Computational notebook: minibinder mutants against a helix-turn-helix regulator

Target, a helix-turn-helix transcriptional regulator from Aliarcobacter (possibly one domain of it): MVLNKDQEQLLKIKDIQKILPICTSKIYSLIAKNKFPKPIKIGRSSFWQLKTINDYMKEQENLNQVKGEI
Starting minibinder, the first baseline: SERGFRAFMRSNEGMDFFALAVKDPSYADDYFENMDDEMRNASPRTRRDYLAFKEGFIEFISELEAEGLEGRSLAEKRRQFFRLLMRALRRAQ

Modelled complex:
């Protein structure tokens, strides 16, 4: 499983996909709909903090528990 | 295949991505960096179609960033994108 040693660690989309098996096109669709965290932009490159992705996953888990399993 | 990428760009997900890339072209950079990795092991035909798709998209982004489409609606920009896409796909044949 993912090692959470540095919550400020910056991730690229490929790193996110190792944690969340969501295809690239879906991730960008969700960003466009404000349903996935927007990245930190450094020049033309996009990054996410590991904390941001972990928080997103925790929120999705909570939503699934409120609405039932899976 | 060329129909796969055309179909994607006509889908709701493709339209969302297109709108995002028009608003901030750096999202196209990220998308293609990741897709390059995914296409590394694709069939030669799929890779050829992908590279043509990427070429057409990059050409569109270059036109957009040079303000060649200033004042055009999102729908008009999408139509220009499909013109460039189809041209790139035909060149790859």
């Amino acid at each position: 499983m993912v090692l959470n040693k540095d919550q400020e660690q910056l991730l690229k989309i490929k790193d996110i996909q190792k944690i969340l098996p969501i295809c690239t096109s879906k991730i960008y669709s969700l960003i466009a709909k404000n349903k996935f965290p927007k990245p930190i932009k450094i020049g033309r490159s996009s990054f996410w903090q590991l904390k941001t992705i972990n928080d997103y996953m925790k929120e999705q888990e909570n939503l699934n528990q409120v609405k039932g399993e899976i | 295949s060329e129909r796969g990428f055309r179909a994607f760009m006509r889908s709701n997900e493709g339209m969302d991505f297109f709108a995002l890339a028009v608003k901030d072209p750096s999202y196209a950079d990220d998308y293609f960096e990741n897709m390059d990795d995914e296409m590394r092991n694709a069939s030669p035909r799929t890779r050829r179609d992908y590279l043509a798709f990427k070429e057409g998209f990059i050409e569109f982004i270059s036109e957009l960033e040079a303000e060649g489409l200033e004042g055009r609606s999102l729908a008009e920009k999408r139509r220009q994108f499909f013109r460039l896409l189809m041209r790139a796909l035909r060149r790859a044949q």
Both the structures and the binding effects described here were computed by structure-based prediction; none was measured.

1. The first mutant carried a single mutation, D30->G, in helix 3 of the binder. In the baseline, D30 lay against Y28 and S46 of the target and hydrogen-bonded to S46, both to its side chain and to its backbone. Predicted binding was improved, and G30 was carried forward. The glycine made only slight contact with target Y28, R44 and S46. Binder Y27 gained contact with target K41, while binder D37 lost its salt bridge to target K14. The contacts alone do not explain the gain; possibly, burying the aspartate's charge had cost more than its hydrogen bonds returned.

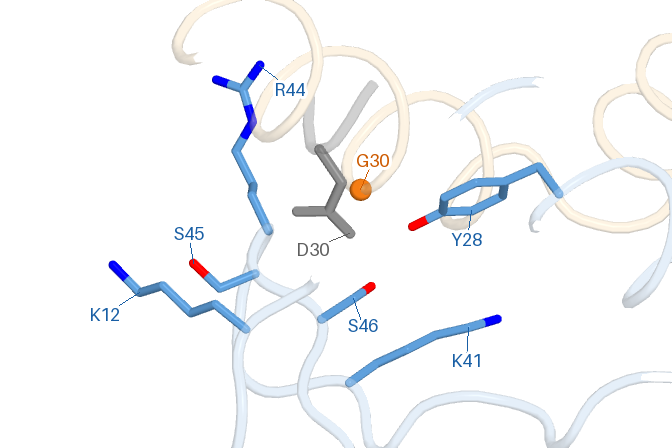
Close-up of D30->G with target residues K12, Y28, K41, R44, S45 and S46; the old side chain is gray, the new one orange and the target blue. Here and below, any dashes link polar atoms that lie close in one sampled model; only those that persist from model to model count as bonds in the text.

2. Next came F8->A/F17->Y/Y31->F/E33->K. In the baseline, F8 (helix 1) rested on target S25, and F17 (helix 2) on target Y28. Y31 (helix 3) touched target T24, S25 and Y28 and hydrogen-bonded to S25, while E33 (helix 3) hydrogen-bonded to target S45. The modelled interface deteriorated badly, and the baseline stayed as it was. The model did not settle on a binding pose, so no new contacts can be read. E33->K may have contributed, since it brought a positive charge to a lysine-rich target, but the four effects cannot be separated.

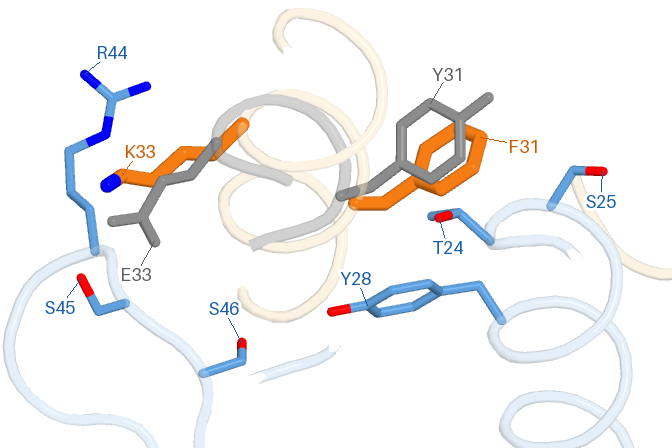
Close-up of Y31->F and E33->K with target residues T24, S25, Y28, R44, S45 and S46.

3. This mutant combined E2->R/G30->D/Y31->F/F82->M. E2 (helix 1) and F82 (helix 5) had no steady contact with the target, G30 made only slight contact, and Y31 held T24, S25 and Y28 of the target as before. Predicted binding was reduced, and none of the four was kept. D30 regained its hydrogen bonds to target S46 and added a salt bridge to target K41, and binder D37 recovered its salt bridge to target K14. F31 kept the tyrosine's packing but lost the hydrogen bond to target S25, and binder E33 lost target S45. Phenylalanine has no hydroxyl, which accounts for the missing bond at S25. G30->D also undid a mutation that had helped on its own, so either change could lie behind the loss.

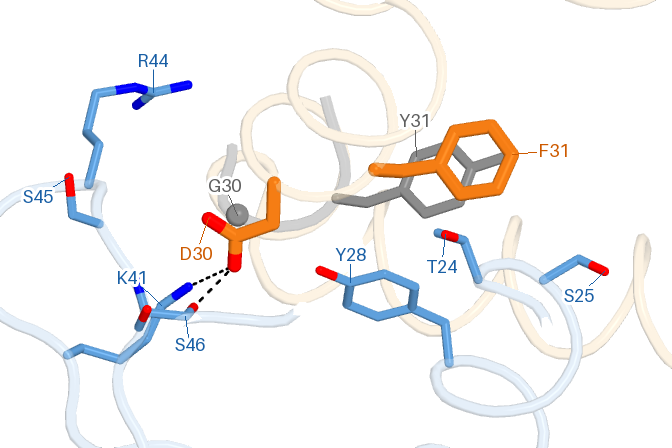
Close-up of G30->D and Y31->F with target residues T24, S25, Y28, K41, R44, S45 and S46.

4. G30->D and Y31->F returned, now with two different partners: N12->Y/G30->D/Y31->F/F82->E. In the baseline, neither N12 (helix 2) nor F82 (helix 5) had steady contact with the target; G30 and Y31 made the contacts already described. The combination was predicted to diminish binding severely, and the baseline was unchanged. No dependable pose emerged, so the contacts cannot show which mutation did the damage.

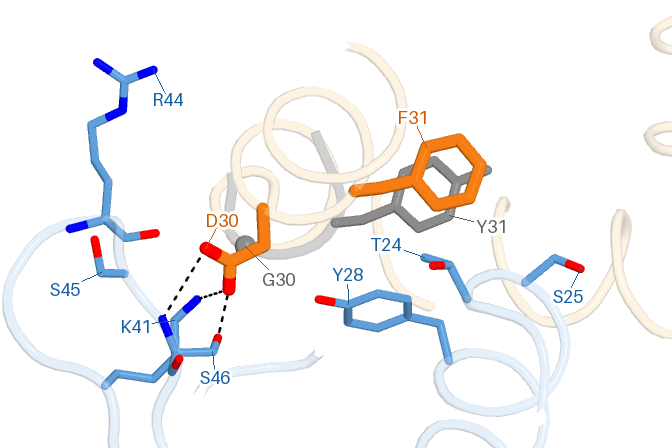
Close-up of Y31->F and G30->D with target residues T24, S25, Y28, K41, R44, S45 and S46.

5. Three acidic positions and Y31 changed together in D16->E/D24->R/Y31->F/E33->D. D16 (helix 2) formed a salt bridge with target K33, and D24 (in a loop) formed one with target K41. Y31 still bridged T24, S25 and Y28 of the target, and E33 hydrogen-bonded to target S45. The modelled interface deteriorated sharply, and all four mutations were dropped. The pose was again unreliable. D24->R is a likely contributor, because it set a positive charge where a negative one had faced target K41.

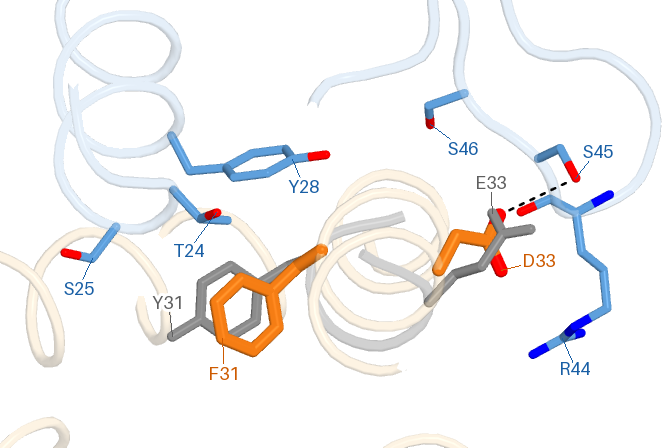
Close-up of Y31->F and E33->D with target residues T24, S25, Y28, R44, S45 and S46.

6. The next mutant was R10->A/N12->E/F57->M, spread over helices 1, 2 and 4. None of the three original residues had steady contact with the target. Predicted binding was essentially unchanged, and the baseline was kept. E12 did gain a salt bridge with target K33, a natural pairing of opposite charges, while A10 and M57 touched nothing steadily. The new salt bridge brought no visible benefit in this combination.

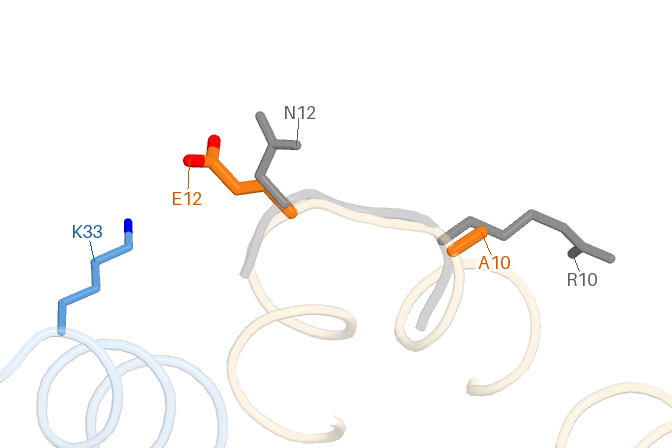
Close-up of N12->E and R10->A with target residue K33.

7. F8->L was tested alone. F8, in helix 1, lay against target S25. Predicted binding was reduced, and F8 stayed. The leucine made no steady contact with the target. Its side chain is smaller and not aromatic, which probably left it short of the surface that phenylalanine had reached.

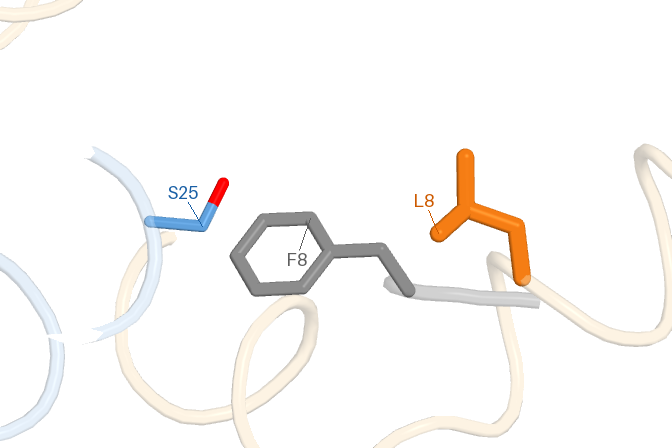
Close-up of F8->L with target residue S25.

8. This mutant joined E13->D/L20->Y/Y31->F/E38->K. E13 (helix 2) paired with target K26 and touched target S29, and L20 (helix 2) lay against target A32. Y31 held its usual three target residues, and E38 (helix 3) hydrogen-bonded to target T24. Binding was predicted to be far weaker, and the baseline stood. No trustworthy pose was produced. E38->K reversed a charge on a binder face that meets many target lysines, which may have hurt, though nothing isolates it here.

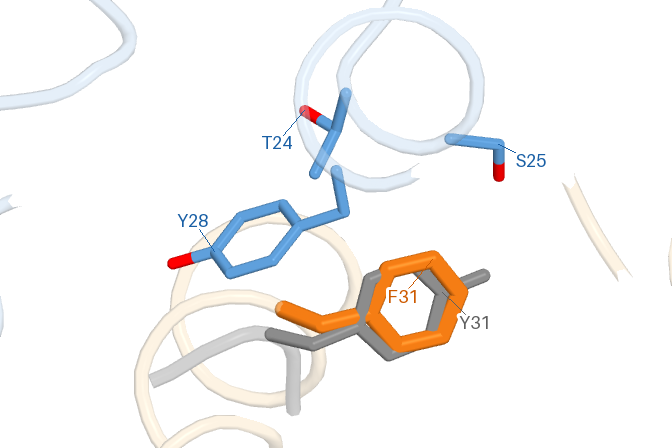
Close-up of Y31->F, with the mutant laid onto the earlier design's pose, and target residues T24, S25 and Y28.

9. F8->G/D24->E/D37->E followed. F8 rested on target S25, D24 formed a salt bridge with target K41, and D37 (helix 3) made slight contact with target K14. The modelled interface deteriorated heavily, and nothing was carried forward. The binding pose was not resolved. Both acidic swaps preserved charge, so the loss of the aromatic side chain at position 8 is the more suspect change, in keeping with the weaker leucine mutant.

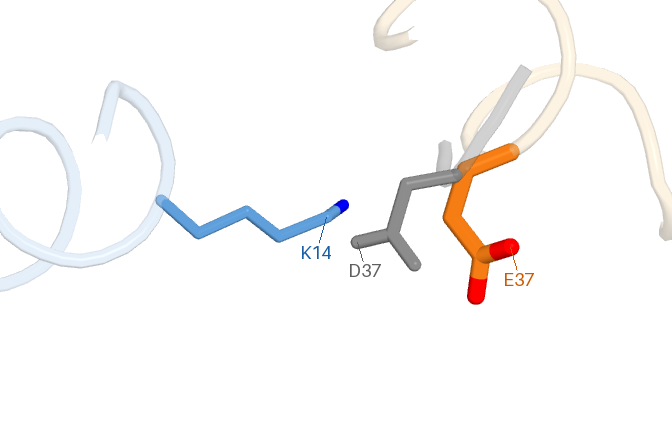
Close-up of D37->E with target residue K14.

10. N34->R was another single mutation. N34, in helix 3, packed against target I13. The change was predicted to diminish binding drastically, and N34 was retained. The model gave no reliable pose for R34. Arginine is much larger than asparagine and positively charged, and target K14 is the neighbor of I13 in sequence, so both bulk and charge may have counted against it.

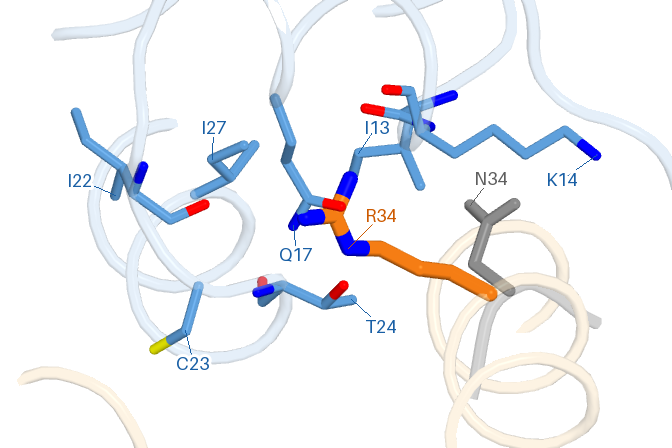
Close-up of N34->R, with the mutant laid onto the earlier design's pose, and target residues I13, K14, Q17, I22, C23, T24 and I27.

11. Next was E13->R/L20->A/S26->E. E13 formed a salt bridge with target K26 and touched target S29, L20 packed on target A32, and S26 (helix 3) both touched and hydrogen-bonded to target K41. Predicted binding was greatly reduced, and the baseline remained. No pose could be trusted. E13->R is a plausible culprit, since it swapped an attraction to target K26 for a repulsion, but L20->A also removed nonpolar bulk.

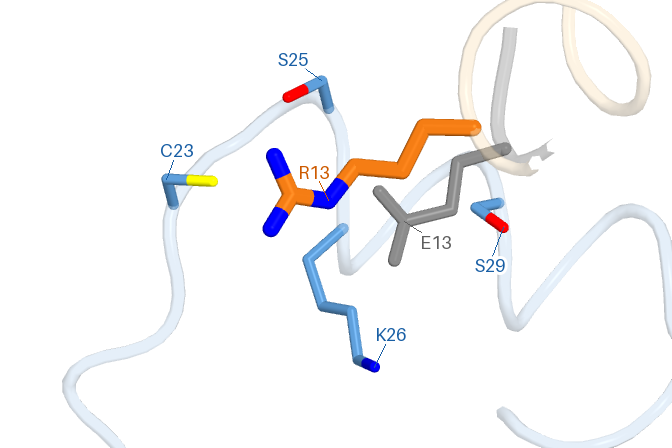
Close-up of E13->R with target residues C23, S25, K26 and S29.

12. This mutant combined F5->L/N12->E/N34->G. F5 (helix 1) and N12 had no steady contact with the target, while N34 lay against target I13. The modelled interface improved, and all three mutations entered the baseline. E12 packed on target K33 and formed a salt bridge with it. G34 made only light contact with target I13 and T24. Binder E13 exchanged its salt bridge with target K26 for packing and a hydrogen bond at target S25, and E38 gained a hydrogen bond to target Q17. F8 lost most of its contact with target S25, and D16 lost its packing on target K33. The attraction between E12 and K33 may have helped, but the three mutations cannot be told apart.

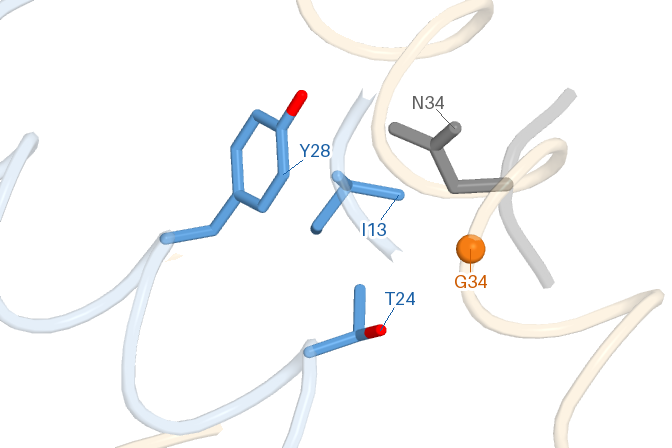
Close-up of N34->G with target residues I13, T24 and Y28.

13. Four positions changed in L20->W/D24->K/G30->L/D37->Q. L20 packed on target A32, D24 formed a salt bridge with target K41, G30 made slight contact with target Y28 and S46, and D37 made slight contact with target K14. A severe loss of binding was predicted, and the updated baseline was kept. The pose was not dependable. D24->K placed like charges near each other at target K41, a probable cost, although the larger side chains at positions 20 and 30 could also have interfered.

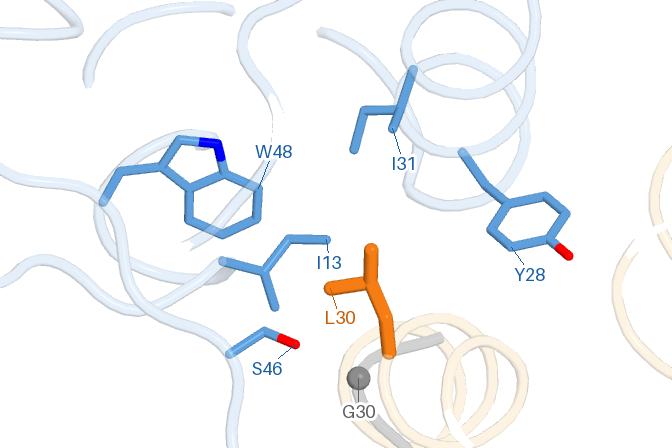
Close-up of G30->L with target residues I13, Y28, I31, S46 and W48.

14. Y27->R was made alone. Y27, in helix 3, lay across Y28, I31, P39 and K41 of the target. Predicted binding fell steeply, and the tyrosine was retained. R27 touched only target K38. Binder D24 lost its salt bridge with target K41, D29 lost its packing on target R44, and S26 now reached target K41 through its backbone rather than its side chain. The likely reason is that a broad aromatic surface had been replaced by a positive charge in a region containing target K38 and K41.

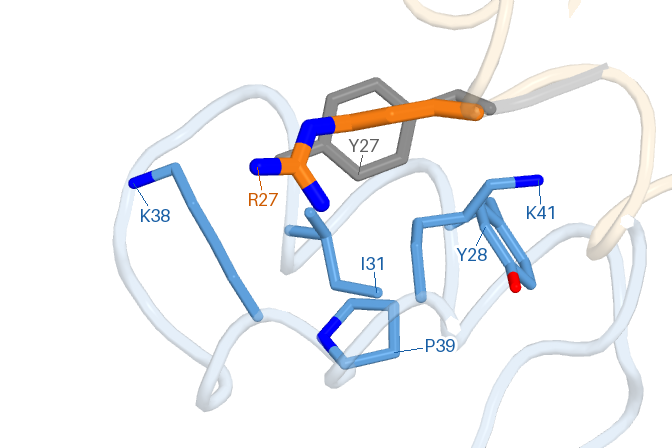
Close-up of Y27->R with target residues Y28, I31, K38, P39 and K41.

15. T46->A, also single, lay in helix 4, where T46 had no steady contact with the target. Predicted binding was about the same, and the baseline was not altered. A46 did not touch the target either, which fits the lack of effect.

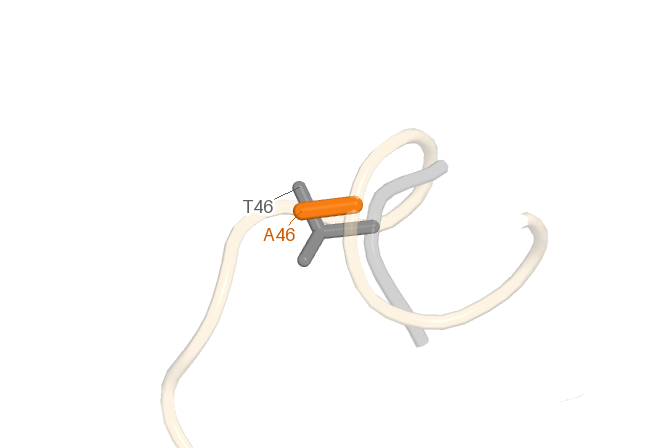
Close-up of T46->A, with no target residue close enough to be drawn.

16. The next mutant was G4->A/M39->L/G56->A/F82->M, in helices 1, 3, 4 and 5. None of the original residues had steady contact with the target. Predicted binding was improved, and all four mutations were carried forward. The new residues made no steady contact themselves. Binder Y31 gained contact with target T24 and a hydrogen bond to target S25, while E13 lost its hydrogen bond to S25. An indirect effect through the binder's own fold is possible, as alanine generally suits helices better than glycine, but no single mutation can be credited.

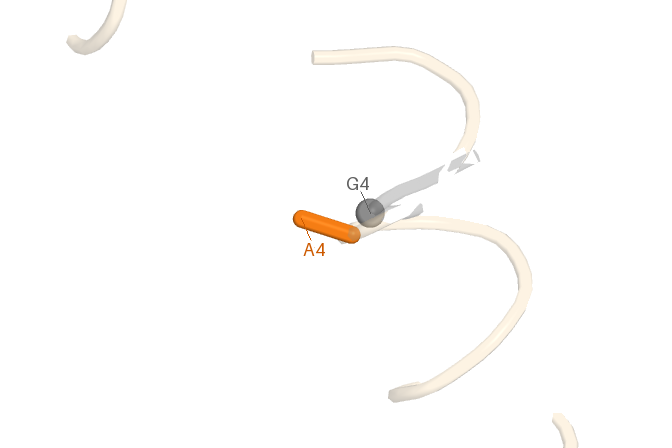
Close-up of G4->A, with no target residue close enough to be drawn.

17. F8->T/Y27->R/D29->N/D37->E was built on this newer baseline. F8 made slight contact with target S25, Y27 covered target Y28, I31, P39 and K41, D29 (helix 3) formed a salt bridge with target R44, and D37 packed on target K14. The modelled interface deteriorated severely, and the baseline held. No reliable pose was found. Y27->R had already caused a large predicted loss alone, and D29->N also removed the charge that had paired with target R44.

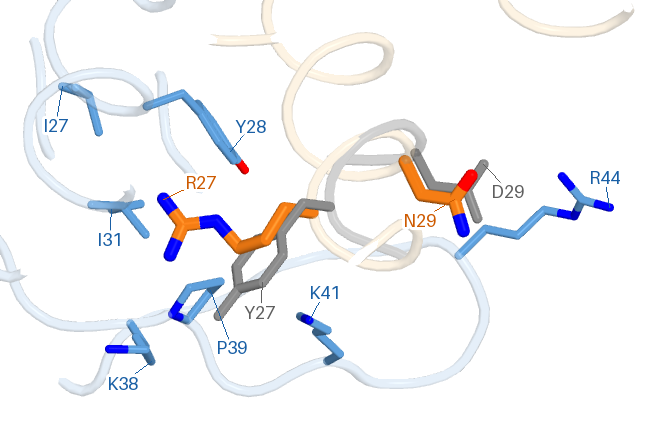
Close-up of Y27->R and D29->N, with the mutant laid onto the earlier design's pose, and target residues I27, Y28, I31, K38, P39, K41 and R44.

18. G30->D/Y31->F/G34->N/D49->L restored two earlier residues and changed two others. G30 and G34 made only slight target contacts, at Y28, R44 and S46 and at I13 and T24 respectively. Y31 packed on target T24, S25 and Y28 and hydrogen-bonded to S25, while D49 (helix 4) had no steady target contact. Binding was predicted to drop by a large margin, and all four were rejected. With no settled pose, the contacts cannot assign the loss.

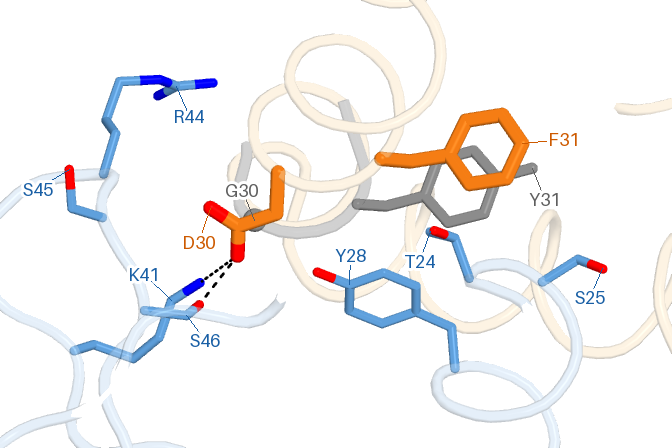
Close-up of Y31->F and G30->D with target residues T24, S25, Y28, K41, R44, S45 and S46.

19. The last mutant was G30->D/Y31->F/L39->M/G71->D. G30 and Y31 made the same target contacts as in the preceding baseline, while L39 (helix 3) and G71 (in a loop) had none that were steady. The mutations were predicted to diminish binding strongly, and the baseline stood. Here the contacts could be read: D30 packed on target Y28, formed a salt bridge with target K41 and hydrogen-bonded to target S46. F31 kept the packing of Y31 without its hydrogen bond to target S25. Binder E13 exchanged packing on S25 for a hydrogen bond to it. The added D30 contacts evidently did not compensate, and the lost hydroxyl at position 31 may be part of the reason.

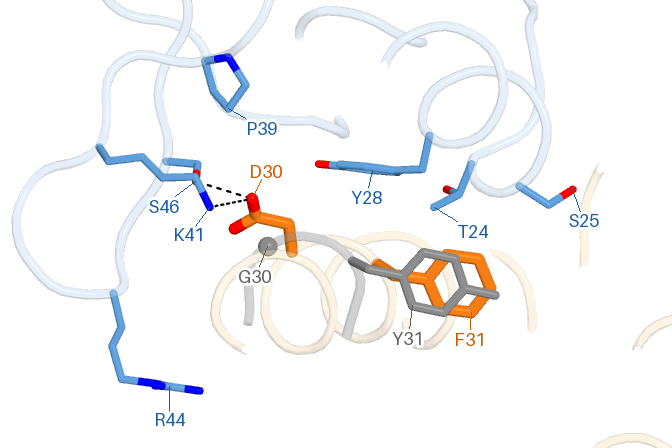
Close-up of Y31->F and G30->D with target residues T24, S25, Y28, P39, K41, R44 and S46.

The overall best was the baseline set by mutant 16, predicted to bind far better than the starting design. It carries G4->A/F5->L/N12->E/D30->G/N34->G/M39->L/G56->A/F82->M.

Final design: SERALRAFMRSEEGMDFFALAVKDPSYADGYFEGMDDELRNASPRTRRDYLAFKEAFIEFISELEAEGLEGRSLAEKRRQFMRLLMRALRRAQ

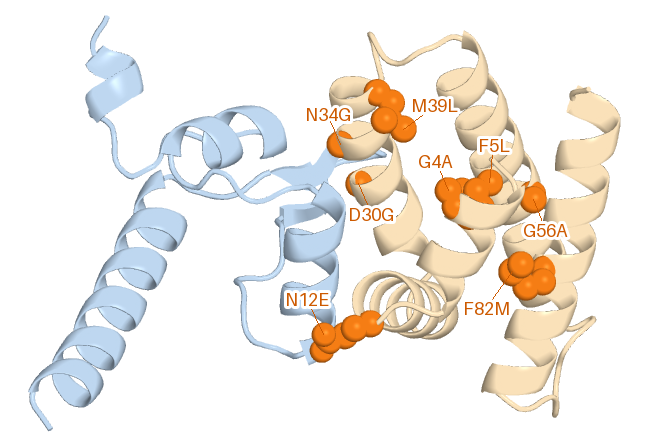
The whole final complex, with the target in pale blue, the binder in pale orange and the side chains that differ from the start as orange spheres.

What this target wants, according to the predictions, is an aromatic center ringed by acidic side chains. Helix 3 of the binder carries much of the interface. Position 27 favors tyrosine, spread over target Y28, I31, P39 and K41; arginine there was costly even alone. Position 31 also appears to favor tyrosine, which combines packing on target T24, S25 and Y28 with a hydrogen bond to S25. Every mutant with phenylalanine there did worse, though always alongside other mutations. Position 8 favors phenylalanine over leucine, even though its contact in the final design is slight.

The target's basic residues favor acidic partners: E12 and D16 at K33, D24 at K41, D29 at R44 and D37 at K14. Mutants that reversed or removed such charges lost predicted binding, but only in combinations, so the cost of each is uncertain. E38 serves differently, through hydrogen bonds to target Q17 and T24.

Small residues are favored at positions 30 and 34. Glycine at 30 helped alone, and glycine at 34 belonged to an improving group, whereas arginine at 34 was strongly unfavorable. More contacts did not always mean a better prediction: aspartate at 30 touched more of the target than glycine, yet the predictions favored glycine. The things to avoid are added positive charge facing the target's lysines, bulk at position 34 and the loss of the aromatic surface at position 27. Positions away from the interface can matter too, as mutant 16 suggests, but which of its four mutations helped remains unknown.